Swapping side chains on a minibinder for a DUF1330 protein

The target was a DUF1330 domain-containing protein from Alphaproteobacteria, and the sequence used may represent just one domain of it. Its site was a surface of loops and helices, made up of an N-terminal stretch, a loop further along the chain and a helical region nearer the C terminus.

Target sequence: MDGGEQQNIVWSREGWGAFKALPKDTPLHMINLIRLREQAAYPADHPKHGKGLSGWDAYRAYGTESAPIFTRVGGRQVWLGRPDLVLIGPASEQWDIAFIAEYPNADAFIEMQRDPAYQQAALNRTAAVRDSRLIRSEPLAAGGGFGMPDG

The starting design was a 76-residue minibinder: MPYDFDNLTPEDREPYFVQVYQKIQVAIIQDDDDDEDFDEAQDIYERLLEAARTGDTEAAQRLYERMQRLKDRLSQ

A model of the two together, with the target as the first chain:
Amino acid sequence: MDGGEQQNIVWSREGWGAFKALPKDTPLHMINLIRLREQAAYPADHPKHGKGLSGWDAYRAYGTESAPIFTRVGGRQVWLGRPDLVLIGPASEQWDIAFIAEYPNADAFIEMQRDPAYQQAALNRTAAVRDSRLIRSEPLAAGGGFGMPDG
Amino acid sequence: MPYDFDNLTPEDREPYFVQVYQKIQVAIIQDDDDDEDFDEAQDIYERLLEAARTGDTEAAQRLYERMQRLKDRLSQ
Repeated sequence: MDGGEQQNIVWSREGWGAFKALPKDTPLHMINLIRLREQAAYPADHPKHGKGLSGWDAYRAYGTESAPIFTRVGGRQVWLGRPDLVLIGPASEQWDIAFIAEYPNADAFIEMQRDPAYQQAALNRTAAVRDSRLIRSEPLAAGGGFGMPDG
Repeated sequence: MPYDFDNLTPEDREPYFVQVYQKIQVAIIQDDDDDEDFDEAQDIYERLLEAARTGDTEAAQRLYERMQRLKDRLSQ
């Protein structure tokens, strides 16, 4: 009963274990829902601490700094949206950014996580994000109707 | 040690704890064989968040030191 205090910024051991148990040789789509802080929360020993940066400023920095690594591992943003309204969901639920990132396989995602330059970029994400979802999904052929693809 | 936990609000402590925990997660991912270190890191992190929420600065200091030792061990 601590949902108001819960922050889903980084993954858990259970989530990481489940990720490793899924197929590693197939493409994956990472569905991102991001809720930004109003003000970025950099730790006191970070150069951007105390600079008055917004969550948007910090997330933009994350995007810029991570882009070379994301591209190098074969990542591609295949969908981007600005959520205007959660039409069905808890009354307090709000998202500021939604996107889908495609990776050629799970090893590509892991390689990005292990890259020291990405790790530096990701400090900006940690400072920017109040809450998030990161959902691994299997790419399927769209256009066949709701539910299962046919085409 | 540049941090004075007694003078930081819980909100000021949390970003630092998340950052340190995230660095530990990355180190453990590079060595898939050490679930005990991941369990330890996650337990320390969860207890740090509770100590920050309740203002238990003595517990927070002990847990922070333990997390730093874990990070240092994994960073060899």

All the structures and binding outcomes here came from computation, not from measurement. Each mutant was built from the best design up to that point, called the reference, and was compared with it.

The first mutant carried two swaps in the binder's first helix, Y to A at position 16 and V to L at position 18. Predicted binding was much stronger, and this became the reference. The tyrosine had lain against target P43 and D45, whereas alanine only grazed P43. The valine had rested on target T126, and the longer leucine reached I9 and V10 as well. Elsewhere, binder Q19 left target L123 and hydrogen-bonded to D45, binder D35 gained a salt bridge to target K20, and binder F38 met target W11. Leucine plausibly filled a nonpolar patch better, but losing the bulky ring may also have helped the helix settle, so neither swap could take the credit alone.

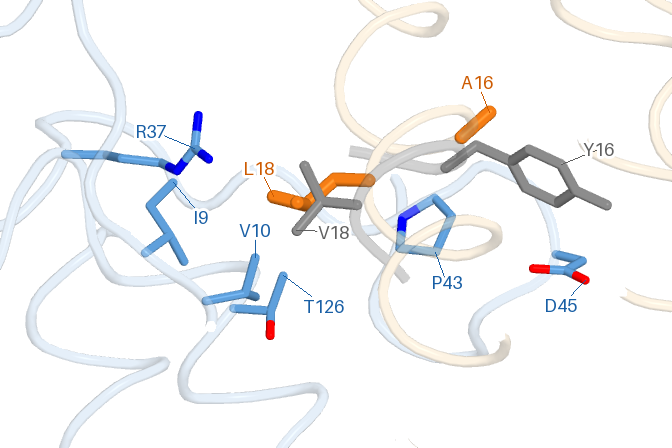
V to L at position 18 and Y to A at position 16 near target I9, V10, P43, D45 and T126, with old side chains in gray, new ones in orange and target residues in blue. In every panel, a dashed line is a polar contact in that particular model; the discussion ignores those that don't recur across predictions.

The swap of Q to R at position 30, toward the end of the first helix, was predicted to be severely damaging. The glutamine had only brushed target R114 and Q119, yet with arginine the binder could not be placed reliably. A likely reason was repulsion from a positive charge brought close to R114.

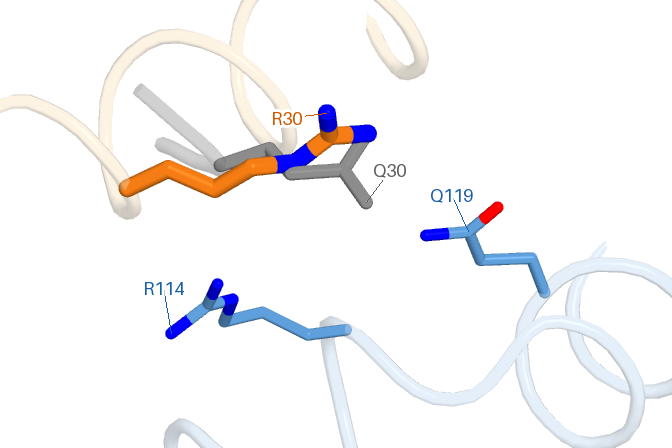
Q to R at position 30, beside target R114 and Q119.

Next came P to Q at position 15, in the first helix, with L to Q at position 49, in the second. This mutant was a far poorer predicted binder. The proline had sat against target A41 and P43, while the leucine had hardly reached target Q7. The mutant had no dependable bound arrangement to inspect. Losing the compact proline may have mattered, but so may replacing a leucine that could have supported the binder's own fold.

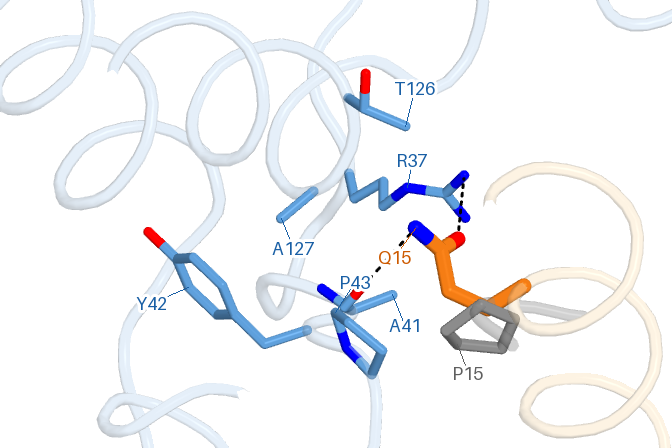
P to Q at position 15, with target A41, Y42, P43 and T126 among the surrounding residues.

Changing Q to E at position 22, midway along the first helix, was predicted to destabilize the complex. The glutamine had leaned on target T126 and hydrogen-bonded to it. Glutamate did both and also touched target V10, so the contacts did not explain the decline. Perhaps a charge was costly to shelter from water where a neutral amide was not.

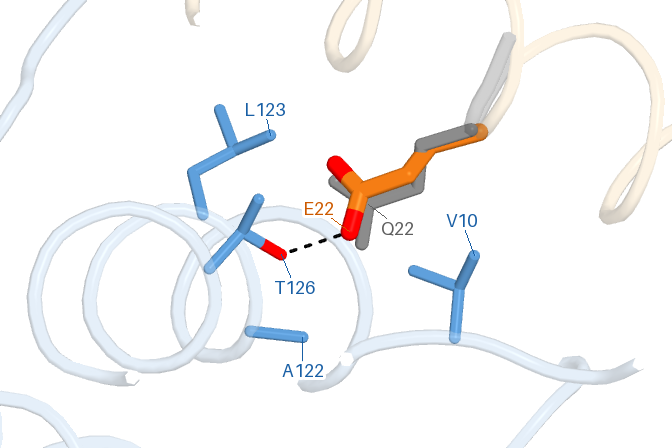
Q to E at position 22, among target V10, A122, L123 and T126.

Another mutant altered the first helix in four places: E to K at position 14, A to G at position 16, L to Q at position 18 and Q to H at position 25. Together these were predicted to be very harmful, and no trustworthy complex emerged. In the reference, binder E14 had a hydrogen bond to target Q7 and a salt bridge to R37, and binder A16 skimmed target P43. Binder L18 covered target I9, V10 and T126, and binder Q25 touched V10 and bonded to the backbone of W11. Reversing a charge, putting flexible glycine in a helix, making a nonpolar contact polar and reshaping a hydrogen-bonding side chain could each have contributed.

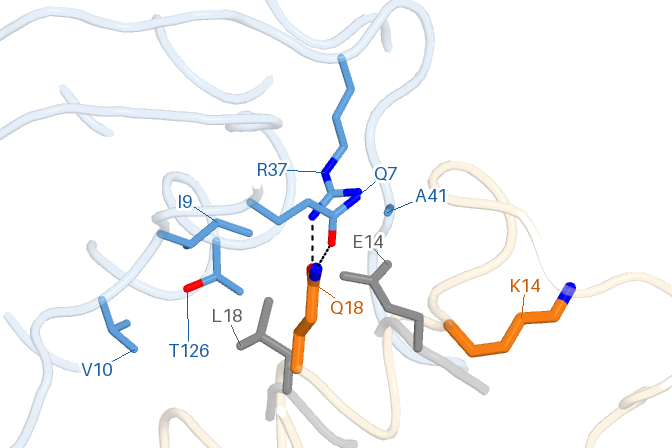
L to Q at position 18 and E to K at position 14, with target Q7, I9, V10, R37 and T126.

The next mutant combined Y to F at position 3, Y to F at position 21, Q to D at position 25 and L to Y at position 49. Predicted binding was far weaker, and the binder's placement was uncertain. Binder Y3, in the opening loop, had been hydrogen-bonded to target D45, binder Y21 had rested on target V10, and binder L49 had been marginal to the interface. Phenylalanine lacks tyrosine's hydroxyl, and aspartate is shorter than glutamine and has no side-chain donor for a backbone carbonyl, so the bonds to target D45 and W11 were both plausibly at risk. No single swap could be blamed.

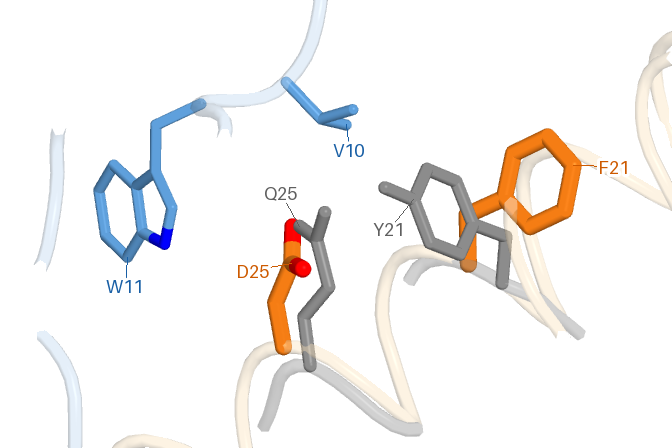
Q to D at position 25 and Y to F at position 21, next to target V10 and W11.

In the loop after the first helix, D to E at position 32 was predicted to be damaging. Aspartate had formed a salt bridge with target K20, but glutamate held no lasting contact with the target. Binder I29 gained packing against target R114, while binder Q19 lost its bond to target D45. Since the charge was unchanged, the extra length and flexibility probably suited this spot less well.

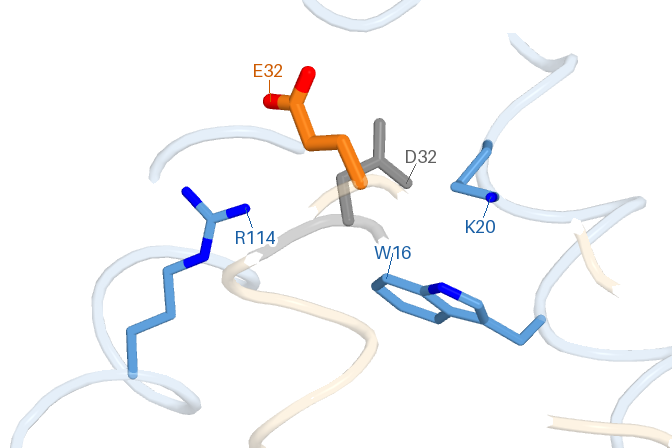
D to E at position 32, near target W16, K20 and R114.

Back in the first helix, Q to M at position 19 was predicted to be advantageous, and it was carried forward. Glutamine had touched target P43 and hydrogen-bonded to D45. Methionine gave up that bond and lay against both residues. A flexible nonpolar chain on the proline ring was apparently worth more than the hydrogen bond, for which water would compete.

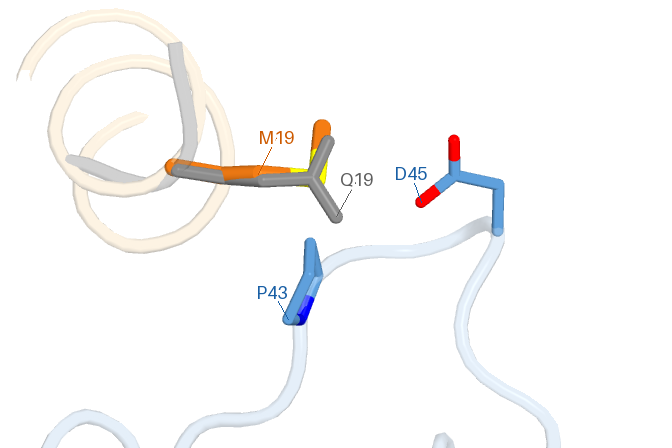
Q to M at position 19, alongside target P43 and D45.

With D to N at position 12 and D to A at position 35, predicted binding was weaker. Binder D12, early in the first helix, had hydrogen-bonded to target H49, whereas asparagine made only faint contact with Y42, A44 and H49. Binder D35, early in the second helix, had paired with target K20, whereas alanine just grazed R13. Binder M19 reached target A127, but binder E14 lost its salt bridge to target R37. Either missing carboxylate might have accounted for the decline.

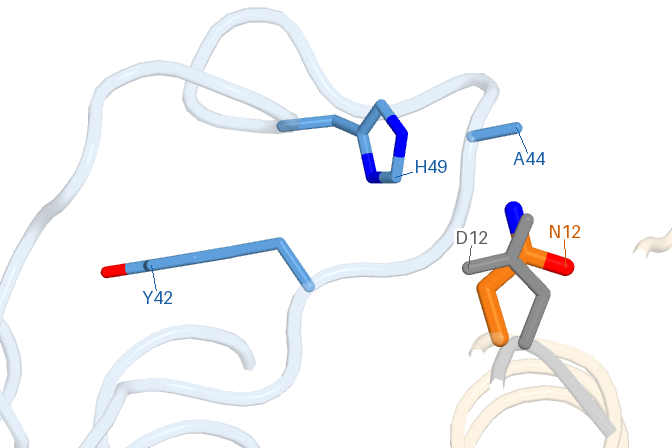
D to N at position 12, close to target Y42, A44 and H49.

Pairing P to S at position 15 with D to P at position 39 gave a poorer predicted binder. Serine stayed against target A41 and added a hydrogen bond to its backbone. Proline at 39 still touched target R13 but could not keep the aspartate's salt bridge, and it may have strained the second helix. Binder A16 settled onto target P43, while the links from binder D12 to target H49 and from binder E14 to target R37 disappeared. The new hydrogen bond evidently did not offset the combined losses.

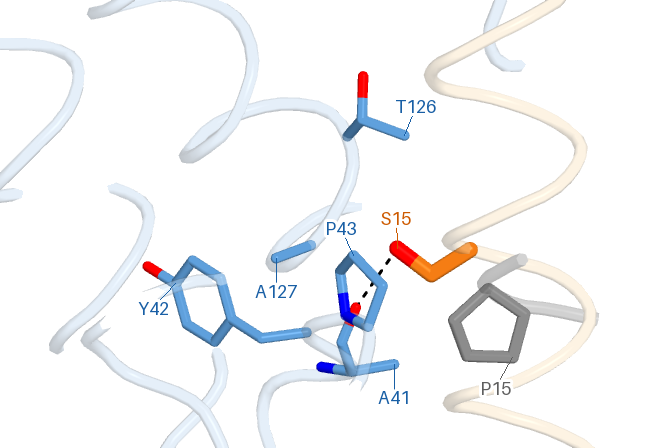
P to S at position 15, with target A41, Y42 and P43 nearby.

The combination of D to S at position 4, in the opening loop, and A to H at position 52, in the second helix, was predicted to stabilize the complex, and both were kept. Neither position had a persistent target contact before or after. Binder D12 gained packing on target A44, and binder E14 lost its salt bridge to target R37, which suggested that this bridge was dispensable. The contacts offered no clear explanation for the gain.

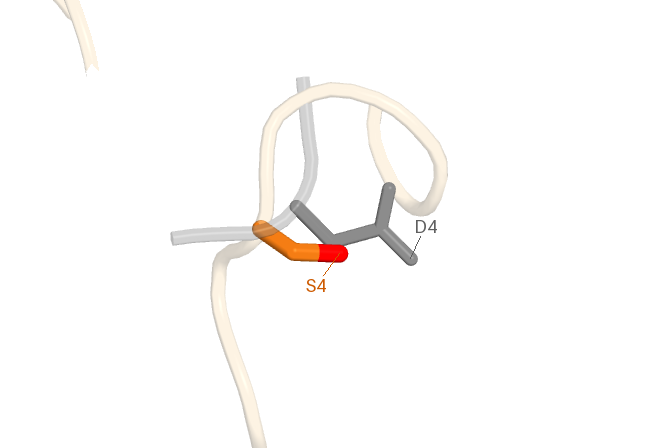
D to S at position 4, with no target residue near enough to be drawn.

In the first helix, V to N at position 26 was predicted to be helpful, and this mutant became the reference. Both side chains rested against target Q119, and no new hydrogen bond appeared. A polar amide may simply have been a better neighbor for that glutamine, though the contacts did not settle the matter.

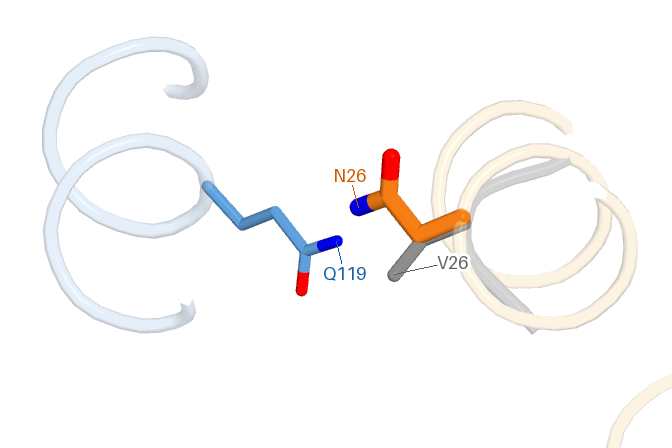
V to N at position 26, next to target Q119.

Swapping Y to K at position 21 and F to L at position 38 was predicted to destabilize the complex greatly. The tyrosine had packed against target V10, but lysine scarcely reached V10 and W11. The phenylalanine, in the second helix, had spanned target W11, S12, R13 and W16, while leucine retained only W11 and R13. Binder M19 and I29 gained contact with target A127 and Q113, respectively. However, binder Q25 slipped off target V10, binder D35 lost target K20, and binder Q42 lost its bond to the backbone of target R13. At least one of the rings probably helped seat the binder on this N-terminal stretch.

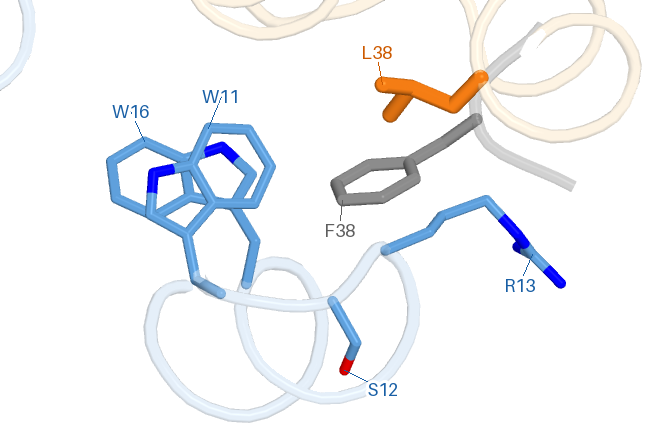
F to L at position 38, with target W11, S12, R13 and W16.

In the third helix, T to D at position 57 was predicted to be tolerated, with essentially no change, and it was not retained. Neither residue engaged the target steadily. Binder D35 gained a salt bridge to target R13, and binder Q42 gained a hydrogen bond to target E14, a reminder that added contacts need not mean stronger predicted binding.

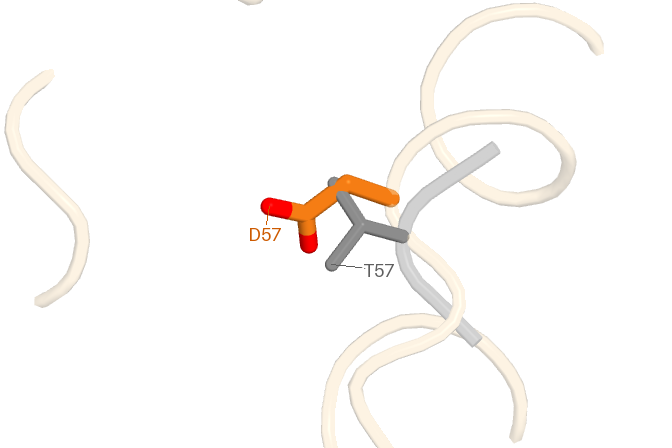
T to D at position 57, with no target residue close enough to show.

A further mutant brought together N to E at position 7 and D to N at position 34, both in loops, D to S at position 43 in the second helix, and Q to K at position 61 in the third. It was a better predicted binder, and all four swaps were carried forward. None of these positions held a stable target contact in either form. Binder I29 traded target W11 for Q113, the backbone of binder D32 bonded to target K20, and binder Q42 bonded to target E14. The effect was presumably indirect, perhaps through charge distribution or loop shape, and could not be assigned to one swap.

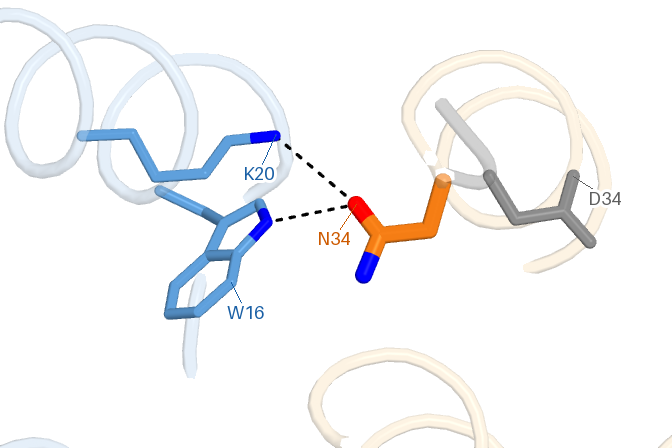
D to N at position 34, in the vicinity of target W16 and K20.

Changing P to E at position 15 along with D to G at position 35 was predicted to be harmful. Glutamate preserved the proline's contacts with target A41 and P43. Glycine exchanged the salt bridge to target K20 for a backbone hydrogen bond to R13. Binder D12 also let go of target H49, and binder Q42 lost its bond to target E14. The missing charge pair or a looser backbone could have been responsible, but the two swaps were not tested separately.

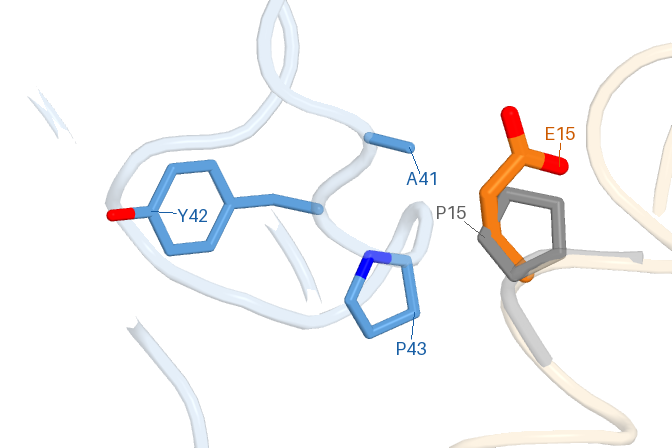
P to E at position 15, facing target A41, Y42 and P43.

The best design overall was therefore the mutant that had added the swaps at positions 7, 34, 43 and 61. It also inherited A16, L18, M19, S4, H52 and N26. Its predicted binding was much stronger than that of the starting design, and its interface was modelled with confidence.

Final sequence: MPYSFDELTPEDREPAFLMVYQKIQNAIIQDDDNDEDFDEAQSIYERLLEAHRTGDTEAAKRLYERMQRLKDRLSQ

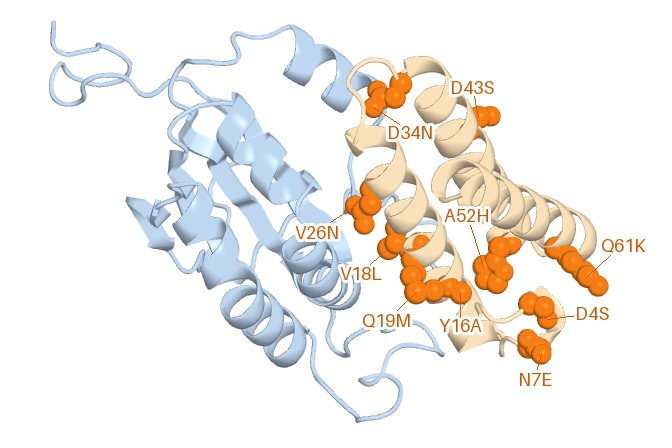
The whole final complex, with the target in pale blue, the binder in pale orange and the side chains that differ from the start as orange spheres.

Taken together, the predictions favored a first helix with nonpolar side chains at its central contacts: binder L18 on target I9, V10 and T126, alongside a small residue at binder position 16, and binder M19 on target P43. They favored the aromatic binder residues Y21, on target V10, and F38, across target W11, S12, R13 and W16, although these were only replaced in combination. Neutral amides were preferred at binder positions 22, 26 and 30, facing target T126, Q119 and R114. Binder Q25 and Q42 supplied hydrogen bonds to the target backbone, while binder Y3 and I29 packed near target D45 and W16, respectively.

Around that center, the predictions favored aspartates at binder position 12 for target H49, positions 32 and 35 for target R114 and K20, and position 39 for target R13, although only position 32 was tested alone. The clearest things to avoid were arginine at binder position 30 and glutamate at 22 or 32. Every mutant that replaced binder P15, Q25, D35 or L49 also had weaker predicted binding, always in company with other swaps, so the predictions favored leaving those residues in place without showing that each was essential.